# Substitutions in a minibinder for a putative HxlR family regulator

Our target was a putative HxlR family transcriptional regulator from Actinomycetota.

Target sequence: MATETTGETDGEPTPGRTDDLAYNVFARDCPSRDALRHITDRWGSLTLGALLDGTFRFNELRRRVAGVSEKMLAQTLHALERDGLVHRTAQHTNPPRVDYALTPLGDQVARQLRMLIDLVEDRMPQVMQAREQYDAQRPAG

Starting minibinder: SEEEREARREFLRERNAIDAFFGAALAELRRRRREAGGEGRAEIEQNIAFARLLYEFLMSELIEDYLASQ

A model of the two together, with the target as the first chain:
Amino acid sequence: MATETTGETDGEPTPGRTDDLAYNVFARDCPSRDALRHITDRWGSLTLGALLDGTFRFNELRRRVAGVSEKMLAQTLHALERDGLVHRTAQHTNPPRVDYALTPLGDQVARQLRMLIDLVEDRMPQVMQAREQYDAQRPAG
Amino acid sequence: SEEEREARREFLRERNAIDAFFGAALAELRRRRREAGGEGRAEIEQNIAFARLLYEFLMSELIEDYLASQ
Repeated sequence: MATETTGETDGEPTPGRTDDLAYNVFARDCPSRDALRHITDRWGSLTLGALLDGTFRFNELRRRVAGVSEKMLAQTLHALERDGLVHRTAQHTNPPRVDYALTPLGDQVARQLRMLIDLVEDRMPQVMQAREQYDAQRPAG
Repeated sequence: SEEEREARREFLRERNAIDAFFGAALAELRRRRREAGGEGRAEIEQNIAFARLLYEFLMSELIEDYLASQ
């Protein structure tokens, strides 16, 4: 409204951007792009979220990430480990034990993902109300 | 072609979903930033930067997927 006269008053870019943004970091073969893809896909984000609760063996994680197949969880953990977000520790016990935990960077990423999800979930009633108002103003097609 | 129109509708639908999610998140973060002080403000700035990074990444992925489908 009046406080949004041009969108330039807050000094932050709006969605829709310009070509002067550092979008080269998102080039198709950029490692940062692969890491972002891994943390934003369904299994990556859910696995990171589950690991906020602690260190787990593979089958413990599988039970915590509802619906994930063994193959998908293994692929997910491999990608997250390769990106430096998850640490795999082989314990030399009898029998041997493999534990998965977040690295410091992985913990930081997982907490920020949790924060974003919580922010939107806290606002879902307002979002649903706005959607209902929008739909009510449009002629039914 | 009908295939091109369908791809465009899917692109627009996904763009609108990304805009709605990050619009809501950034609006709330900016509200919290106005109320915060000291170190609380610095953490919120990091959260804003992360949200903007994810927004730009997801939009870039969507655009590239759409262009690859042409």

Every structure and binding effect I describe was predicted by computation, and none was measured.

## Round 1: R52->W and L54->H

Under R52->W and L54->H, predicted affinity fell far below that of the template, our best design so far, here the starting one. On the binder's second helix, R52 had no lasting contact, while L54 grazed target L36, T40, L113 and L116. A polar histidine may have suited that greasy patch poorly, but the variant had no reliable pose, and we could not separate the substitutions.

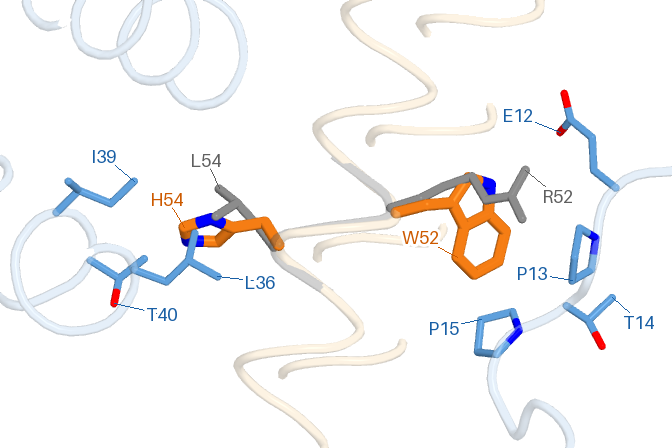
R52->W and L54->H overlaid on the template's pose near target E12, P13, L36 and T40, with old side chains gray, new ones orange and target residues blue. These views use one predicted model apiece and draw its polar contacts as dashes; a bond that most other predictions lack is treated as absent in the text.

## Round 2: F50->D and E64->Q

Versus the template, F50->D with E64->Q was predicted to bind far worse. Binder F50 had rested against target Q112, L113 and L116, and E64 had formed salt bridges with target R28 and R33. The variant could not be placed with confidence. Putting a charge beside leucines and removing one beside arginines could each have been costly.

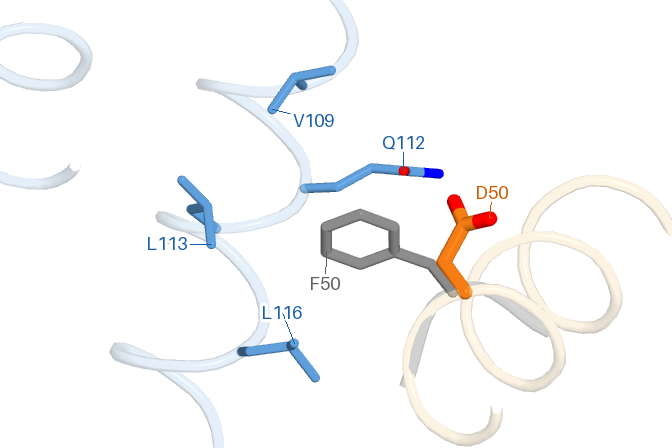
F50->D overlaid on the template's pose, with target V109, Q112, L113 and L116.

## Round 3: R33->S and R52->H

With R33->S and R52->H, predicted binding came out weaker than for the template. Here I mean the binder's own R33, on its first helix. Neither arginine had touched the target consistently, and no dependable pose emerged, so the contacts left this loss unexplained.

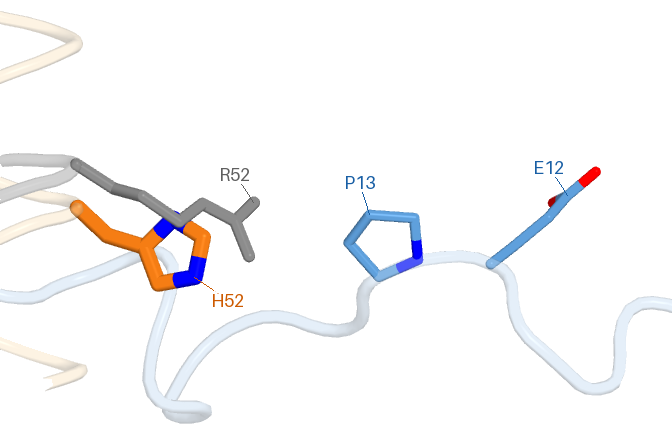
R52->H beside target E12 and P13.

## Round 4: R31->K and Y55->I

Against the target, R31->K with Y55->I made for a much worse predicted binder, with no trustworthy pose. Binder R31 had sat near the like charge of target R123, and lysine kept that positive charge. Binder Y55 had no regular partner. Neither observation accounted for so large a drop.

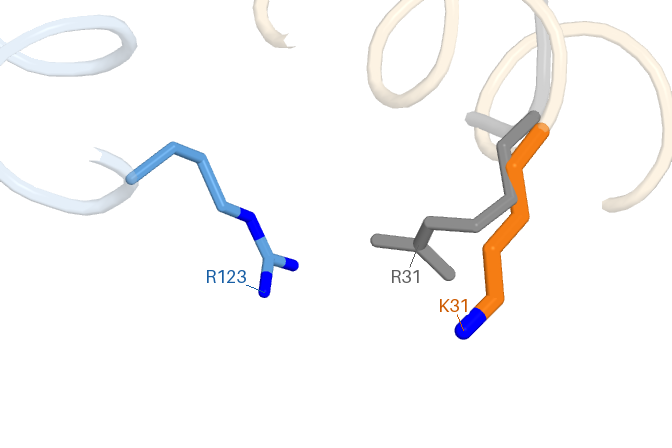
R31->K beside target R123.

## Round 5: S60->Y

The binder bearing S60->Y was predicted to engage the target less tightly than the template did. Its small serine, on the second helix, had only brushed target F26 and R33. Perhaps tyrosine was too bulky there, though the new pose was too uncertain to tell.

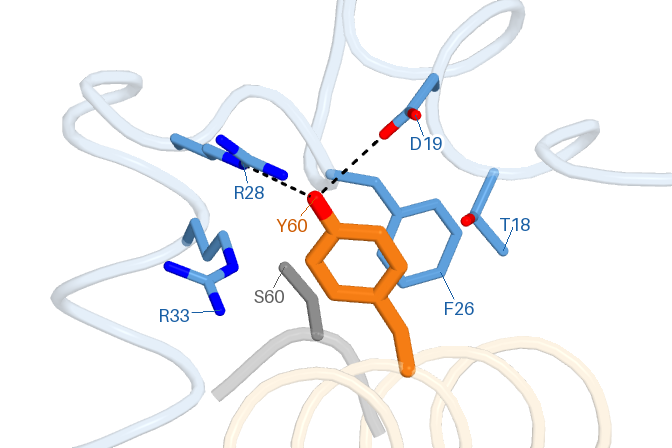
S60->Y among target residues including F26, R28 and R33.

## Round 6: R30->H and R52->A

Under R30->H and R52->A, predicted affinity hardly moved. Neither binder position held a steady contact before or after. The pose shifted and binder E56 came to lie against target F26, but with no clear benefit, so the template stayed.

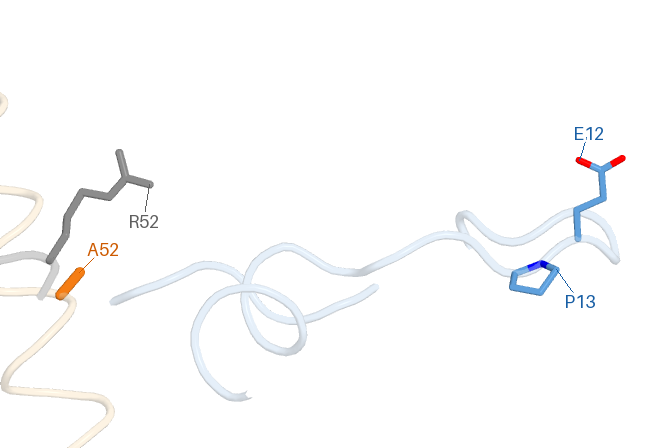
R52->A near target E12 and P13.

## Round 7: R30->V and F57->I

Versus the template, R30->V with F57->I bound far worse in the prediction and gave no convincing pose. Binder R30 had no lasting partner, whereas F57 had nestled against target F26, R33, L36 and R37. Isoleucine may have been a poor replacement for that broad ring, although the valine could also have contributed.

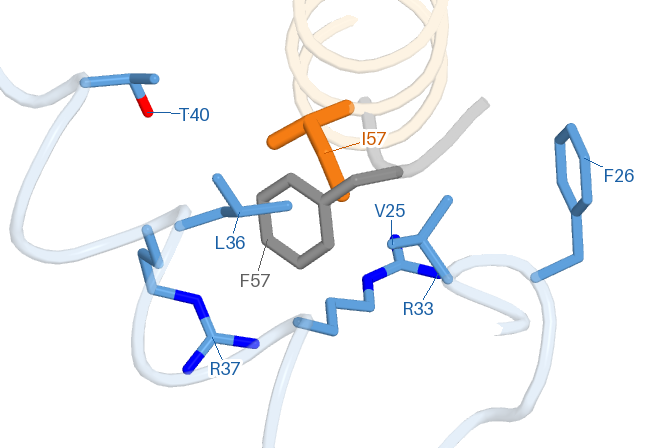
F57->I with target F26, R33, L36 and R37.

## Round 8: F50->I and L54->I

With F50->I and L54->I, computed binding came out much weaker, and the pose was unresolved. Binder F50 and L54, a helical turn apart, had both reached target L113 and L116, the leucine only lightly. Notice that both stayed hydrophobic. Shape may have mattered, or isoleucine's branching near the backbone may have strained the helix.

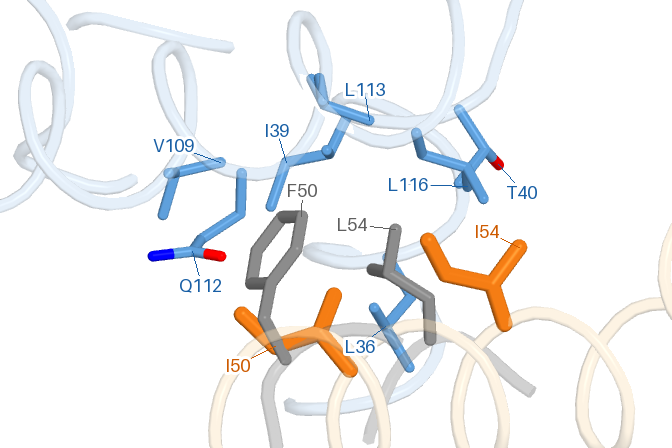
F50->I and L54->I with target residues including L36, T40, L113 and L116.

## Round 9: F21->W

Against the target, F21->W was predicted to make a far worse binder. On the binder's first helix, F21 had pressed against target L116 and V120. Tryptophan kept the aromatic character yet yielded no credible pose, which suggested that the site had little room for a larger ring.

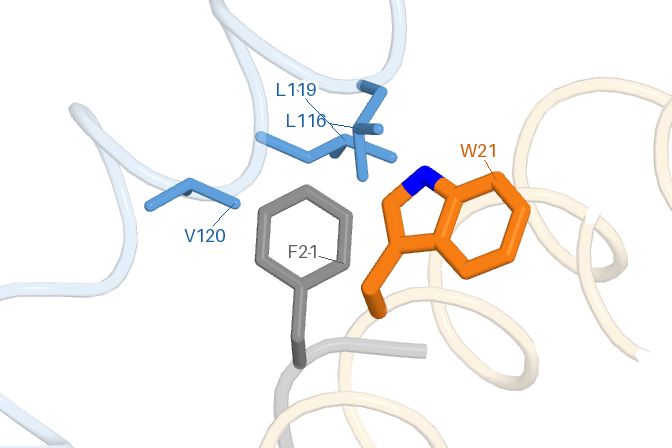
F21->W with target L116, L119 and V120.

## Round 10: Y55->H

The binder bearing Y55->H engaged the target about as tightly as the template did, by prediction. Neither ring made a persistent contact from this second-helix position, which fitted the outcome. The substitution was not carried forward.

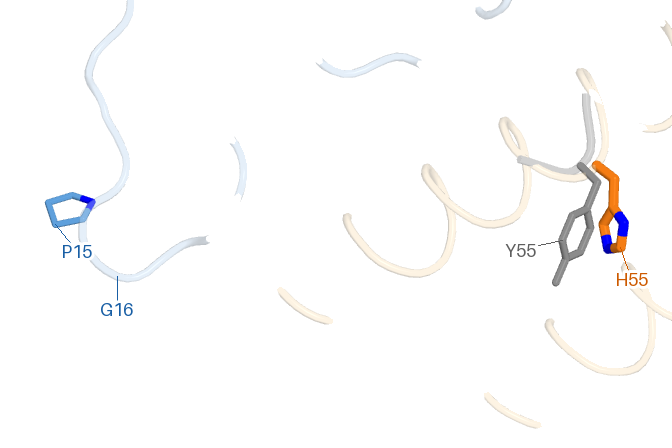
Y55->H near target P15 and G16.

## Round 11: F50->L and R52->A

Under F50->L and R52->A, modelled affinity dropped sharply and no reliable pose remained. The alanine had been tolerated in round 6, albeit with another partner. That suggested, without proving it, that leucine could not replace the binder's phenylalanine against target Q112, L113 and L116.

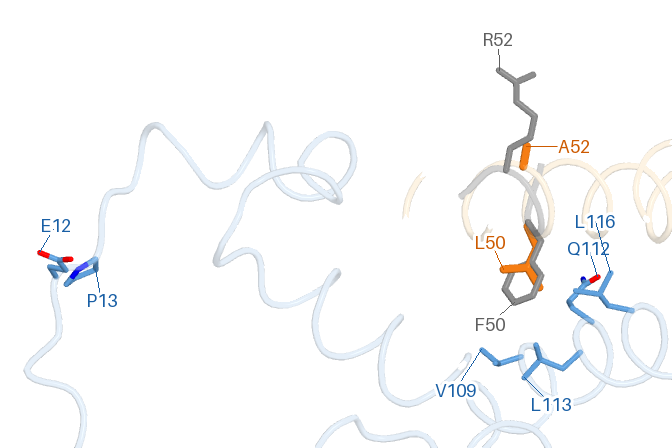
F50->L and R52->A with target residues including E12, P13, L113 and L116.

## Round 12: F57->L

Versus the template, F57->L was expected to bind far worse, and its placement was uncertain. This time the position changed alone. A flat ring can lie against arginines as well as hydrophobic groups, so I inferred that leucine, like isoleucine earlier, covered target F26, R33, L36 and R37 less well.

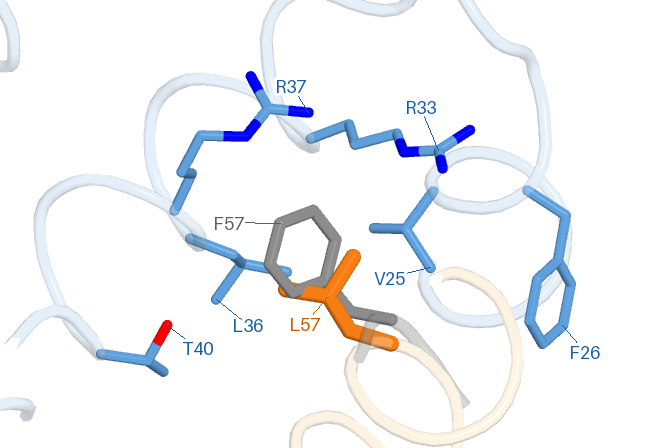
F57->L surrounded by target F26, R33, L36 and R37.

## Round 13: L29->E

With L29->E, predicted binding came out much weaker than for the template. On the binder's first helix, L29 had leaned on target L119. Glutamate left no dependable pose, plausibly because it put a charge where leucine had met leucine.

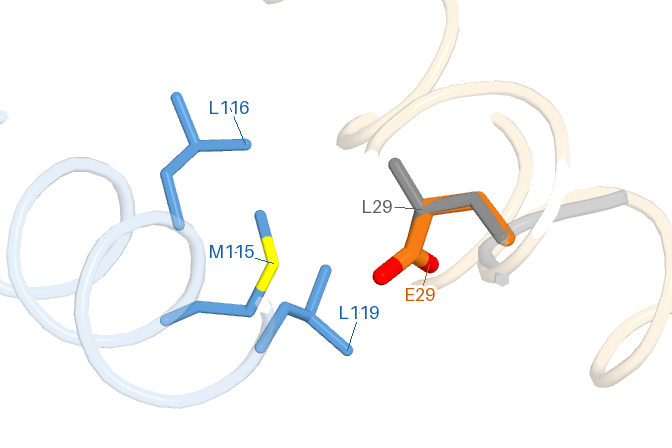
L29->E overlaid on the template's pose, with target M115, L116 and L119.

## Round 14: E61->D

Against the target, E61->D made for a much poorer binder in the prediction, without a well-defined pose. From the second helix, binder E61 had formed salt bridges with target R33 and R37. Aspartate carries the same charge but is one carbon shorter, so reach may have been the problem.

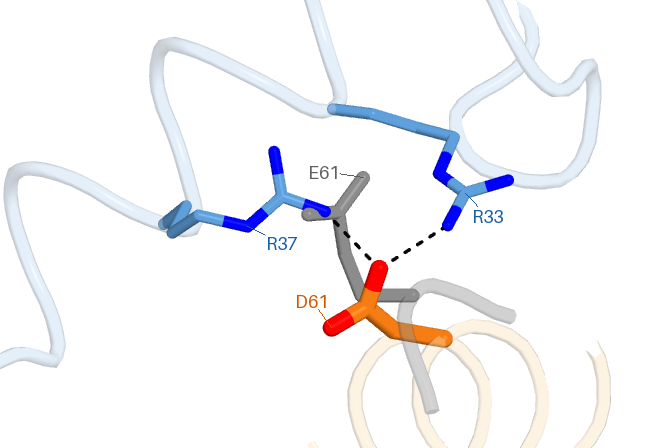
E61->D with target R33 and R37.

## Round 15: R52->E

The binder bearing R52->E was predicted to engage the target more tightly, and it became the template. Like the arginine, the glutamate held no steady contact. However, the pose shifted, bringing binder F50 against target I39 and binder A51 against target L116. That added packing may have helped, but the contacts did not reveal why reversing the charge produced it.

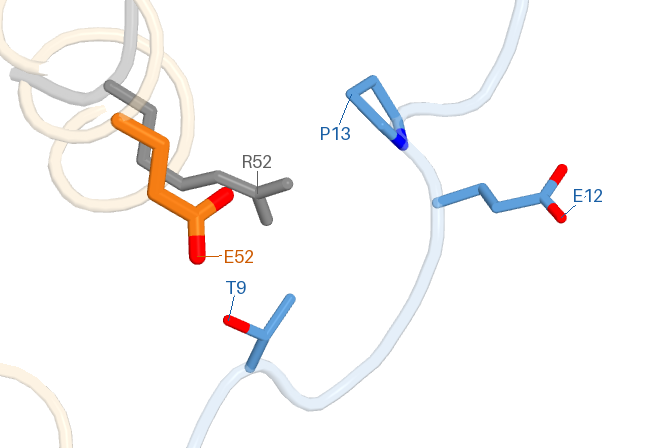
R52->E near target T9, E12 and P13.

## Round 16: A24->V

Under A24->V, predicted affinity rose above the new template's, and this substitution was kept too. On the binder's first helix, alanine had made no lasting contact, whereas valine settled against target R123. Arginine has a hydrocarbon stem beneath its charge, and the extra methyl groups probably reached it.

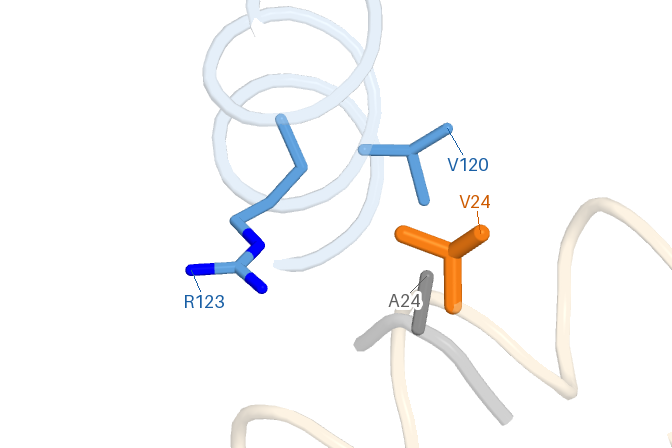
A24->V with target V120 and R123.

## Round 17: L29->S and E45->L

Versus the template, L29->S with E45->L was computed to bind far worse, with no secure pose. Binder E45 had no regular partner, while L29 had touched target L119. The result echoed the earlier polar replacement of L29, though this pair could not assign the loss to either substitution.

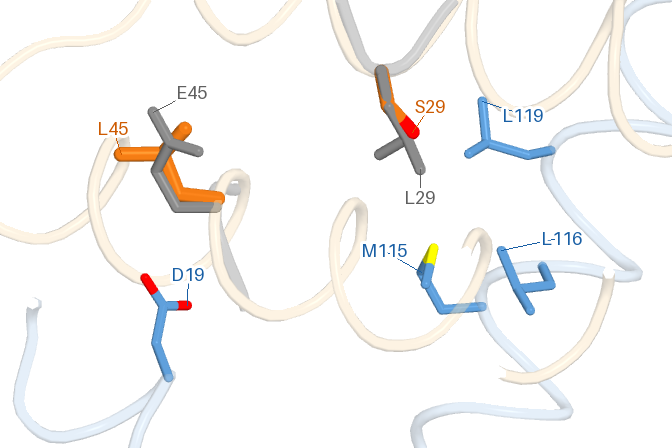
L29->S and E45->L overlaid on the template's pose, with target D19, M115, L116 and L119.

## Round 18: A17->F and N47->S

With A17->F and N47->S, predicted binding came out stronger than for the template, and both were kept. On the binder's first helix, A17 had no steady contact, but F17 lay against target V127 and R131. On the second, N47 had touched target M115, while S47 hydrogen-bonded to target Q112. Binder L29 also picked up M115. The added nonpolar surface, the hydrogen bond or both could have explained the gain.

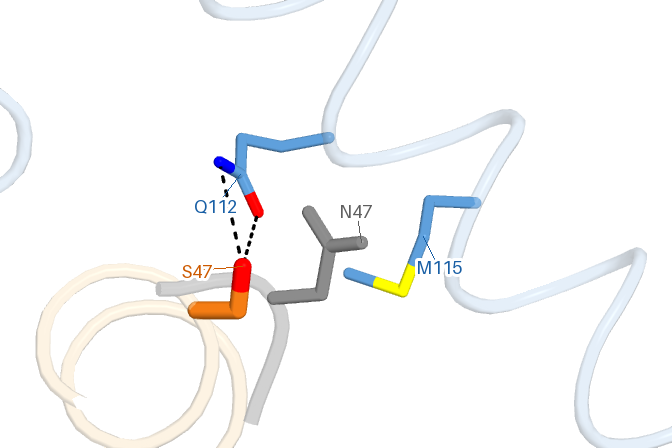
N47->S with target Q112 and M115.

## The resulting design

The best design overall carried R52->E, A24->V, A17->F and N47->S. It was predicted to bind far better than the start, with a confidently modelled interface.

Final sequence: SEEEREARREFLRERNFIDAFFGVALAELRRRRREAGGEGRAEIEQSIAFAELLYEFLMSELIEDYLASQ

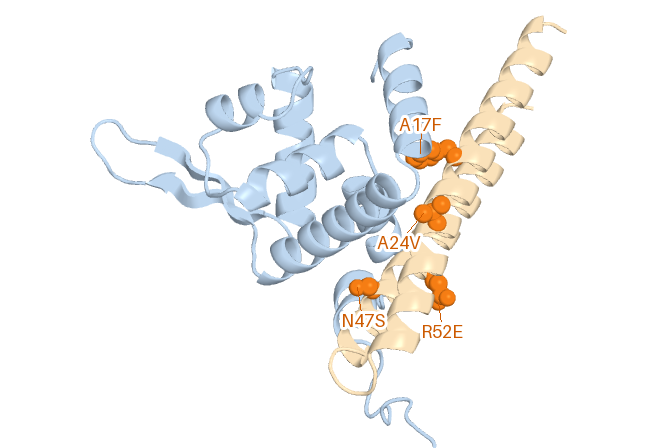
The whole final complex, with the target pale blue, the binder pale orange and side chains that differ from the start as orange spheres.

## What this target wanted

So what did the predictions favor? First, phenylalanines at the heart of the interface. Binder F21 met target L116, I117, V120 and M128; F50 met target I39, Q112, L113 and L116; and F57 met target R33, L36 and R37. The evidence was cleanest at 21 and 57, because F50 never changed alone.

Around them, the predictions favored hydrophobic side chains: binder L29 against target M115 and L119, and V24 against target V120, R123 and M124. Binder F17, reaching target V127 and R131, and S47, bonding to target Q112, were supported only as a pair.

The target's arginines were matched by glutamates. Binder E61 paired with target R33 and R37, where length seemed to count. Though never tested alone, binder E64, E28 and E14 paired with target R33, R123 and R131, respectively. Glutamate was also favored at binder position 52, without a steady contact of its own.

Finally, the predictions argued against a larger ring at binder position 21, aliphatic replacements at 50 or 57, polar residues at 29, tyrosine at 60 and a shorter acid at 61. Against this target, even substitutions that preserved charge or hydrophobicity could cost a great deal of predicted affinity.